A nanobody against GTP 3',8-cyclase

Our target was the radical SAM core domain of GTP 3',8-cyclase from Haemophilus ducreyi.

Target sequence: RFQRQYTYLRLSITEVCNFRCNYCLPDGYRPPSHKQRFLNLVEIKRLARTFANLGTEKIRITGGEPTLRKDFLEIVETISQTEGIHKIALTTNGYRMERDIHLWQQVGITDLNISVDSLDPRQFQLITGENKLQSILKGIDRAFELGYKKIKVNAVLMKQYTAAELDKFLAWIKHKPIQMRFIELMETGEMDNFFKTQHLSGQTVMQRLLAEGWRLQPKAVNDGPAK

Starting nanobody, numbered sequentially along the chain: QVQLVESGGGLVQAGGSLRLSCGASGTDGRMNGFGWYRQASGKQRELVASILLERTINYADSVKGRFTISRDNAKNTVYLQMNSLKPEDTAVYYCKALDYNRYDTLDYWGQGTQVTVSS

Computed backbone of the complex, before any changes:
Amino acid sequence: RFQRQYTYLRLSITEVCNFRCNYCLPDGYRPPSHKQRFLNLVEIKRLARTFANLGTEKIRITGGEPTLRKDFLEIVETISQTEGIHKIALTTNGYRMERDIHLWQQVGITDLNISVDSLDPRQFQLITGENKLQSILKGIDRAFELGYKKIKVNAVLMKQYTAAELDKFLAWIKHKPIQMRFIELMETGEMDNFFKTQHLSGQTVMQRLLAEGWRLQPKAVNDGPAK
Amino acid sequence: QVQLVESGGGLVQAGGSLRLSCGASGTDGRMNGFGWYRQASGKQRELVASILLERTINYADSVKGRFTISRDNAKNTVYLQMNSLKPEDTAVYYCKALDYNRYDTLDYWGQGTQVTVSS
Repeated sequence: RFQRQYTYLRLSITEVCNFRCNYCLPDGYRPPSHKQRFLNLVEIKRLARTFANLGTEKIRITGGEPTLRKDFLEIVETISQTEGIHKIALTTNGYRMERDIHLWQQVGITDLNISVDSLDPRQFQLITGENKLQSILKGIDRAFELGYKKIKVNAVLMKQYTAAELDKFLAWIKHKPIQMRFIELMETGEMDNFFKTQHLSGQTVMQRLLAEGWRLQPKAVNDGPAK
Repeated sequence: QVQLVESGGGLVQAGGSLRLSCGASGTDGRMNGFGWYRQASGKQRELVASILLERTINYADSVKGRFTISRDNAKNTVYLQMNSLKPEDTAVYYCKALDYNRYDTLDYWGQGTQVTVSS
């Protein structure tokens, strides 16, 4: 394992999410019956410093929805001020991005990974339980206006939804600096029936894209087409 | 209700100094950030300086090295120290405060204080 084993850290700061995505939290977030403890600011500072000393240069903030934490801005600022950390990525459903992206940039978010499982408002609401697609798309546009050069967009591959919308996604990203990533469903015991009915393999998507004239990039095809 | 009260404006000769302050009242919590904006007669309001949290500070290019923003969290107050003032700094100066955790209102504005720099 090369120096890469320490260059990148994924940091989950909460399990709380405000969406009810059918592939993850179809009933929404349910607090456990016992008290749940997430990493506090002091602990996050220690982790960032420790991993920076081990050679980590990039930290990706994730969780359920990280921007729901009341101290989210302080978390980003603390990580940004850690010597050796040069990139801070945020994985978010984009719910607050239209309002807050300028604040995220100011405290140190350098990279954006936005979950957008559909470009149709009705299907987006069926997948996520929320009618927020247009606000999320406006947030992406605001990020480009603020000078973000490239935004990564993730969509979970689902037979019923993503296969029907593939051409819409491709048209959407054609003239935007968006790196589109399609994510295969993972089989889990709790969601096994959903997996069996909705799973769409990355190979199937790749074969369709090749037949339509797309070409492979030097990254794994299961991560989706590169731009 | 959050209210912002600016003070410290006035008339000063070029090369002089003023210190503006802006206190936030009507809140249970600490403001996440503060900013100073200014609007000269007939012009659009522009950012002068901002402080987000404790250490994320930005200045307009026209005031870098001359103005310093700071905050006192115990008083929930922001300051703008203005040195080496020029006639082009003449404007109404507005305080802005940010409460990130309020969904319906992100920003609060003061009523402004006049700064006039004479030649």

Every structure and binding outcome here was predicted by computer, and none was measured.

We began in the binder's CDR3 with Arg102Glu, which rendered it far stickier in the prediction. The arginine had made a backbone hydrogen bond to target Arg99. With glutamate, the backbone bonded to target Tyr95 and Arg96 instead, and the residue lay against target Lys70. Nearby, binder Tyr100 traded several contacts for a hydrogen bond to the backbone of target Thr67. Replacing a positive charge with a negative one probably suited this basic patch. This mutant became the parent sequence, the base for further mutations.

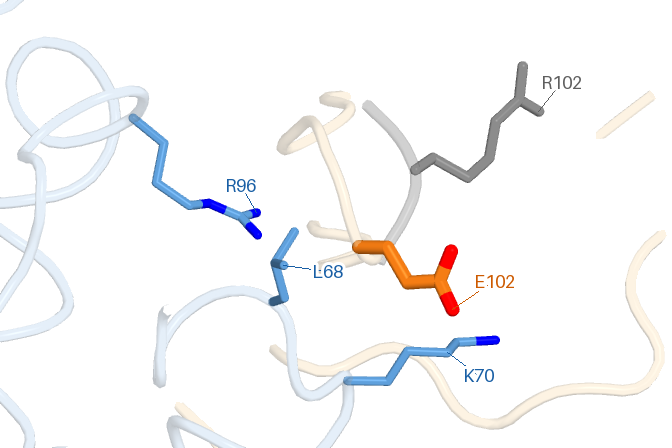
Arg102Glu near target Leu68, Lys70 and Arg96, with the old binder laid onto the new pose, the old side chain gray, the new one orange and target residues blue. Only one of the repeated predictions is pictured each time, with dashes for its possible hydrogen bonds; the description keeps to bonds found in a majority of the models.

Swapping in Leu53Thr and Arg55Tyr, both in CDR2, gave a stronger predicted binder. Threonine kept leucine's contacts with target Leu73 and Glu74 and now hydrogen-bonded to Glu77. Tyrosine gave up arginine's hydrogen bond to target Gln81, but rested against Glu77 and Gln81 and bonded to Glu77 through the backbone. Binder residues 54 and 56 gained similar backbone bonds, suggesting a better seated loop. We could not divide the credit, and both mutations entered the parent sequence.

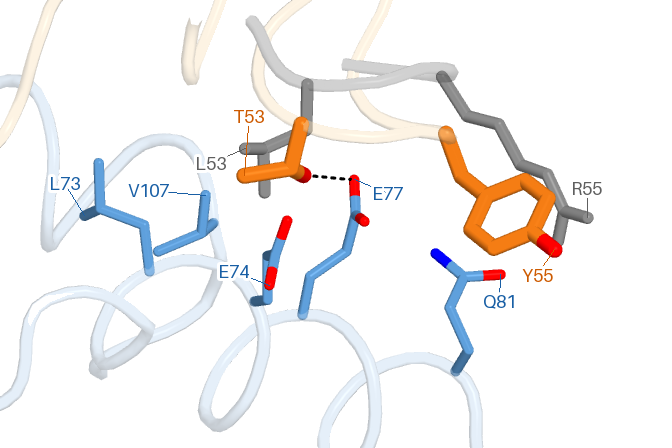
Leu53Thr and Arg55Tyr with target Leu73, Glu74, Glu77, Gln81 and Val107.

With Leu52Thr in CDR2 and Thr105Ile in CDR3 installed, the binder was predicted to be far inferior, and the model could not place it reliably. Leu52 had covered target Leu103, Gln106 and Val107, while Thr105 had hydrogen-bonded to target Arg96 and Asp100. Shrinking a hydrophobic contact or removing a bonding hydroxyl could each have been responsible. We kept the parent sequence.

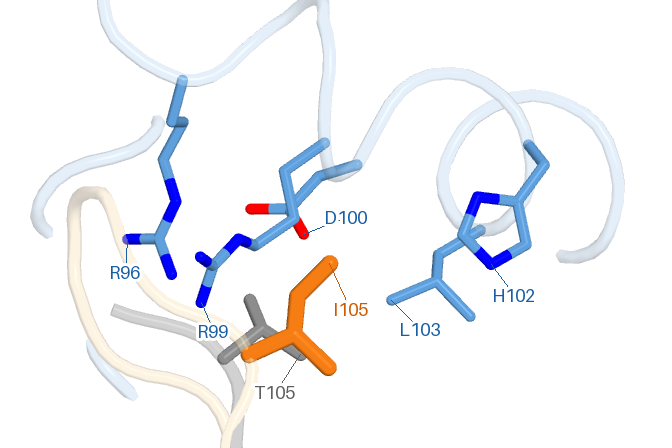
Thr105Ile, with the mutant laid onto the earlier design's pose, near target Arg96, Arg99, Asp100, His102 and Leu103.

Introducing Glu54Gln into CDR2 left the predicted affinity about unchanged. Both residues bonded to target Glu77 through the backbone, so the side chain's charge apparently mattered little. The mutation was set aside.

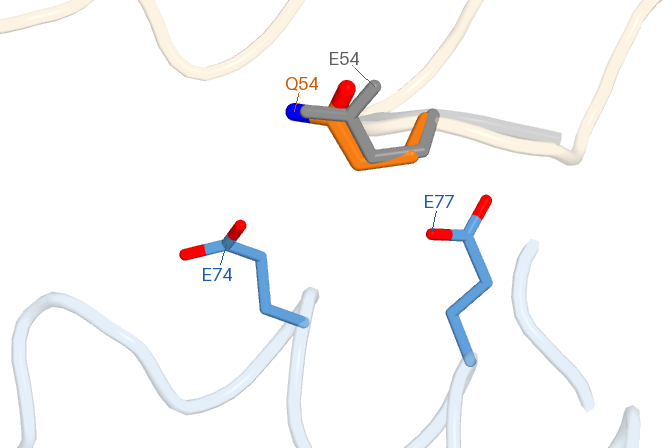
Glu54Gln beside target Glu74 and Glu77.

For Asn101Gly in CDR3, the model expected binding to hold. Glycine preserved the backbone hydrogen bond to target Arg96, and neighboring Tyr100 picked up a contact with target Lys70. The asparagine side chain seemed dispensable, but the parent sequence stayed as it was.

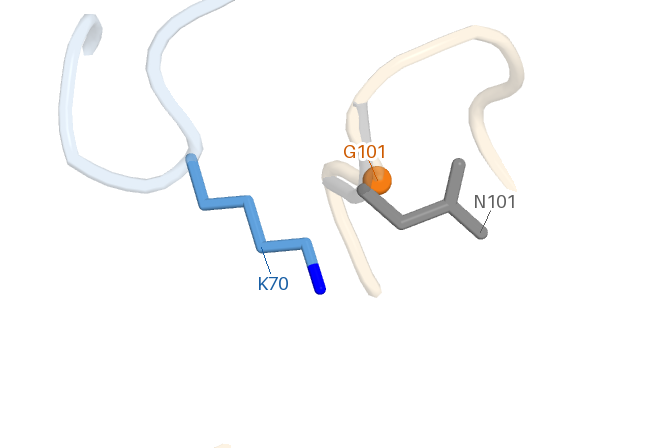
Asn101Gly near target Lys70.

Together, Thr53Arg and Thr105Ser made the binder far less sticky in the prediction, leaving no trustworthy bound arrangement. Arginine might have been too bulky for threonine's place against target Leu73, Glu74 and Glu77, despite the attractive charges. Serine retained a hydroxyl at 105 but lacked the methyl that may have helped threonine sit against target Arg99. Either could have done the damage, and we kept neither.

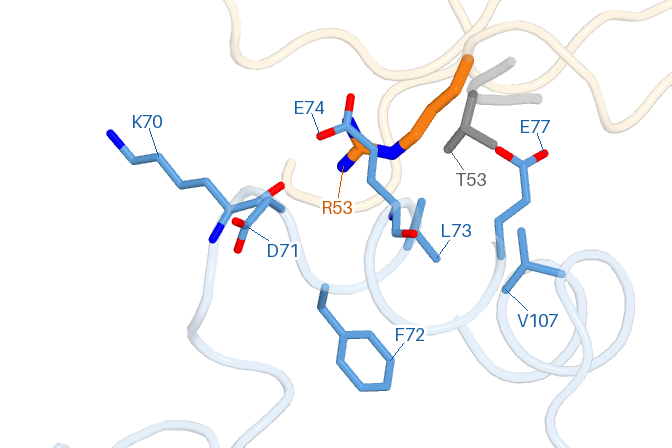
Thr53Arg, with the mutant laid onto the earlier design's pose, near target Lys70, Leu73, Glu74 and Glu77.

Swapping in Thr53Ser alone left a weaker predicted binder. Serine still hydrogen-bonded to target Glu77 but no longer touched Leu73 or Glu74, and binder Leu52 came away from target Leu103, Gln106 and Val107. The hydrogen bond was apparently not enough without the surrounding packing. The parent sequence stood.

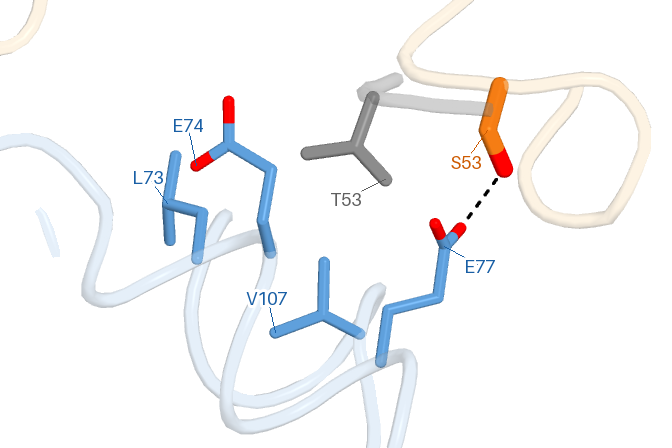
Thr53Ser with target Leu73, Glu74, Glu77 and Val107.

Carrying Tyr55Arg and Tyr100Lys, the binder proved far inferior in the model, which found no convincing complex. The first mutation removed the ring lying on target Glu77 and Gln81. The second removed a tyrosine that contacted target Phe72, Leu73, Arg96 and Asp100 and hydrogen-bonded to Trp104 and the Thr67 backbone. Lysine seemed a poor fit for that partly hydrophobic site, though the pairing prevented us from blaming it alone. Both were dropped.

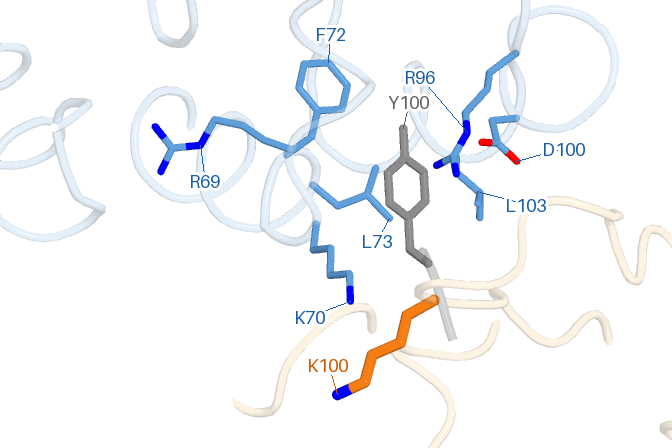
Tyr100Lys among target Arg69, Lys70, Phe72, Leu73, Arg96, Asp100 and Leu103.

Introducing Asp104Asn into CDR3 made no real difference to the computed affinity. The salt bridge with target Arg99 disappeared, while the backbone bond to target Arg96 survived and binder Thr105 gained packing against target Asp100. The salt bridge therefore looked expendable. We stayed with the parent sequence.

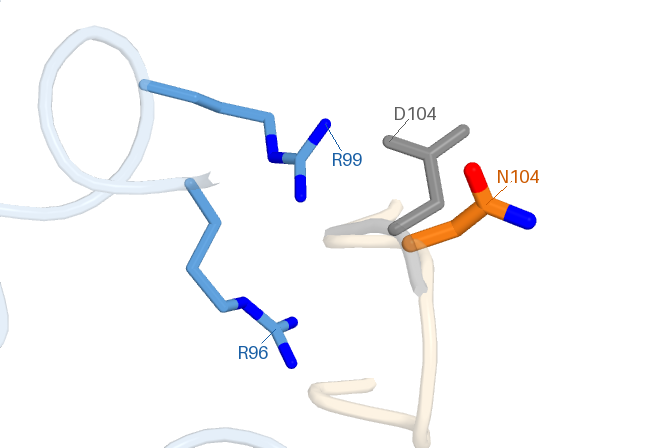
Asp104Asn beside target Arg96 and Arg99.

For Tyr100Leu, the model expected binding to fall. Of the tyrosine's many partners, leucine reached only target Leu73, and it could make neither hydrogen bond. Binder Glu102 and Tyr103 also lost touch with target Leu68. Hydrophobicity alone seemed unable to replace the ring and its hydroxyl, so the tyrosine stayed.

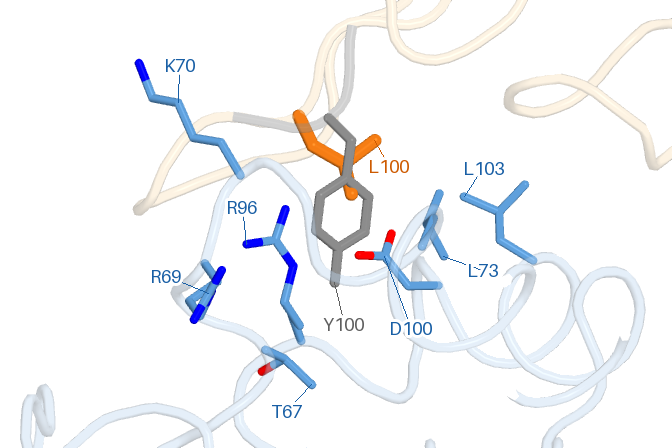
Tyr100Leu among target Thr67, Arg69, Lys70, Leu73, Arg96, Asp100 and Leu103.

The pair Tyr55Thr and Asp104Lys rendered the modelled binder far less sticky. Threonine added hydrogen bonds to target Glu77 and Gln81 but lost the ring's packing on Glu77. Lysine only grazed target Arg96, forfeiting aspartate's backbone bond there and its salt bridge with Arg99. Since neutral asparagine had been tolerated, repulsion from these arginines was plausible, although the threonine may have contributed. Neither mutation was kept.

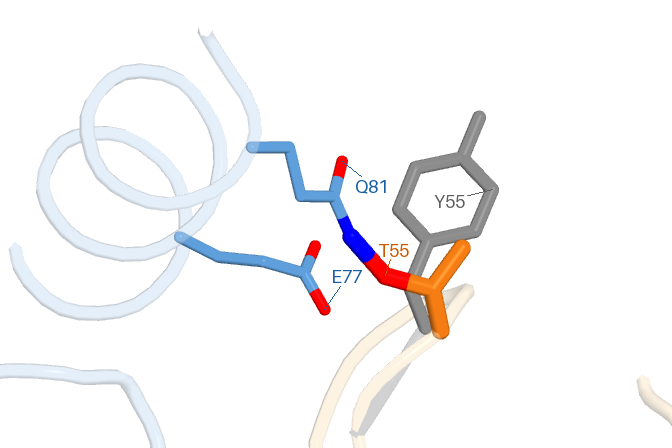
Tyr55Thr beside target Glu77 and Gln81.

Swapping in Thr53Ala and Glu54Gln produced a stronger predicted binder. Alanine lost the hydrogen bond to target Glu77 and the contact with Leu73, and nestled against Glu74 and Glu77. Glutamine kept the backbone bond to Glu77. Because Glu54Gln alone had changed little, alanine probably drove the gain, alone or with glutamine's help. The contacts did not readily explain it, though a methyl may fit here more comfortably than serine's hydroxyl or a larger group. This became the parent sequence.

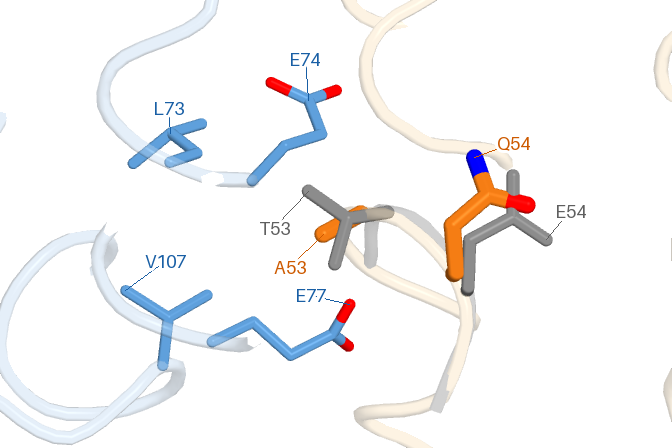
Thr53Ala and Glu54Gln with target Leu73, Glu74, Glu77 and Val107.

With Asn101Gly and Tyr103Leu installed in CDR3, the binder was predicted to be roughly equivalent. Glycine again held the backbone bond to target Arg96, while residue 103 shifted from target Leu68 to Tyr95. One hydrophobic contact seemed to substitute for another, and we retained the parent sequence.

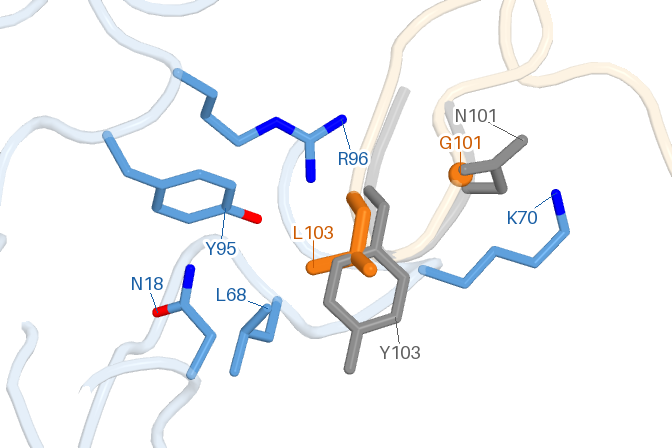
Tyr103Leu and Asn101Gly near target Asn18, Leu68, Lys70, Tyr95 and Arg96.

Introducing Tyr55His and Tyr103Phe left the expected affinity about where it was. Histidine reproduced tyrosine's contacts with target Glu77 and Gln81. Phenylalanine stayed on target Leu68, adding a contact with Asn18 and a backbone bond to Arg99. Neither tyrosine hydroxyl appeared necessary, and the parent sequence was unchanged.

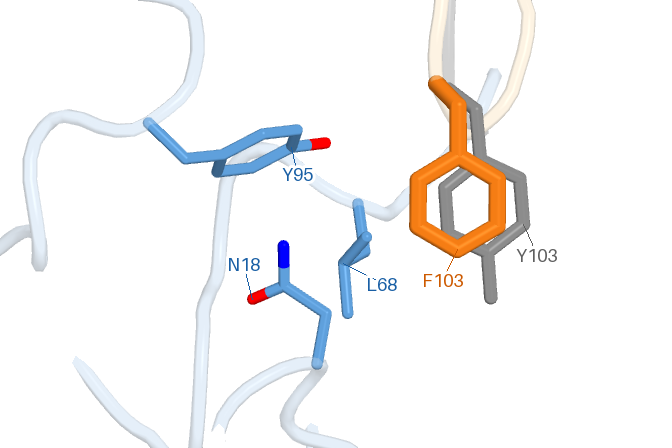
Tyr103Phe with target Asn18, Leu68 and Tyr95.

The best design overall thus differed from the start by Leu53Ala, Glu54Gln, Arg55Tyr and Arg102Glu. It was predicted to bind far better, with a confidently modelled interface.

Final nanobody: QVQLVESGGGLVQAGGSLRLSCGASGTDGRMNGFGWYRQASGKQRELVASILAQYTINYADSVKGRFTISRDNAKNTVYLQMNSLKPEDTAVYYCKALDYNEYDTLDYWGQGTQVTVSS

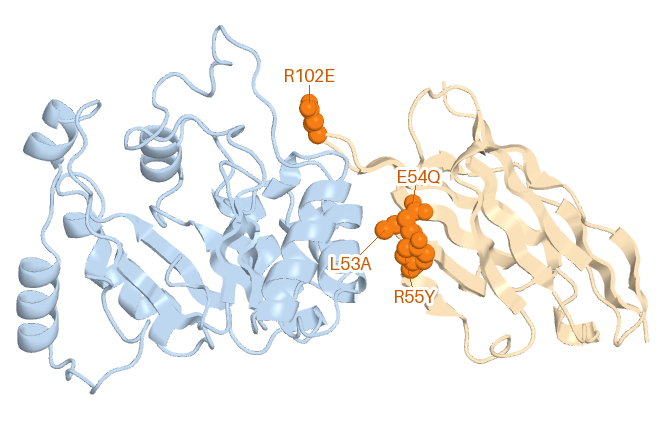
The whole final complex, with the target pale blue, the binder pale orange and side chains that differ from the start as orange spheres.

So what did this target want? In CDR3, the predictions favored tyrosine at binder position 100, with its ring against target Phe72 and Leu73 and hydrogen bonds to Thr67 and Trp104. They favored glutamate over arginine at 102, and an acidic or neutral residue at 104, facing the target's basic patch. Binder positions 101 and 103 were more forgiving, accepting glycine and other hydrophobic residues respectively.

In CDR2, they favored backbone bonds from residues 54 to 56 to target Glu77, a small alanine at 53, and a tyrosine or histidine ring at 55. Binder Leu52 on the target's hydrophobic patch and Thr105 between target Arg96 and Asp100 looked worth preserving, although neither was mutated alone. The predictions argued against serine at 53, leucine at 100 and, less certainly, added positive charge. Every mutant that introduced lysine or arginine fared far worse, though each carried a second mutation.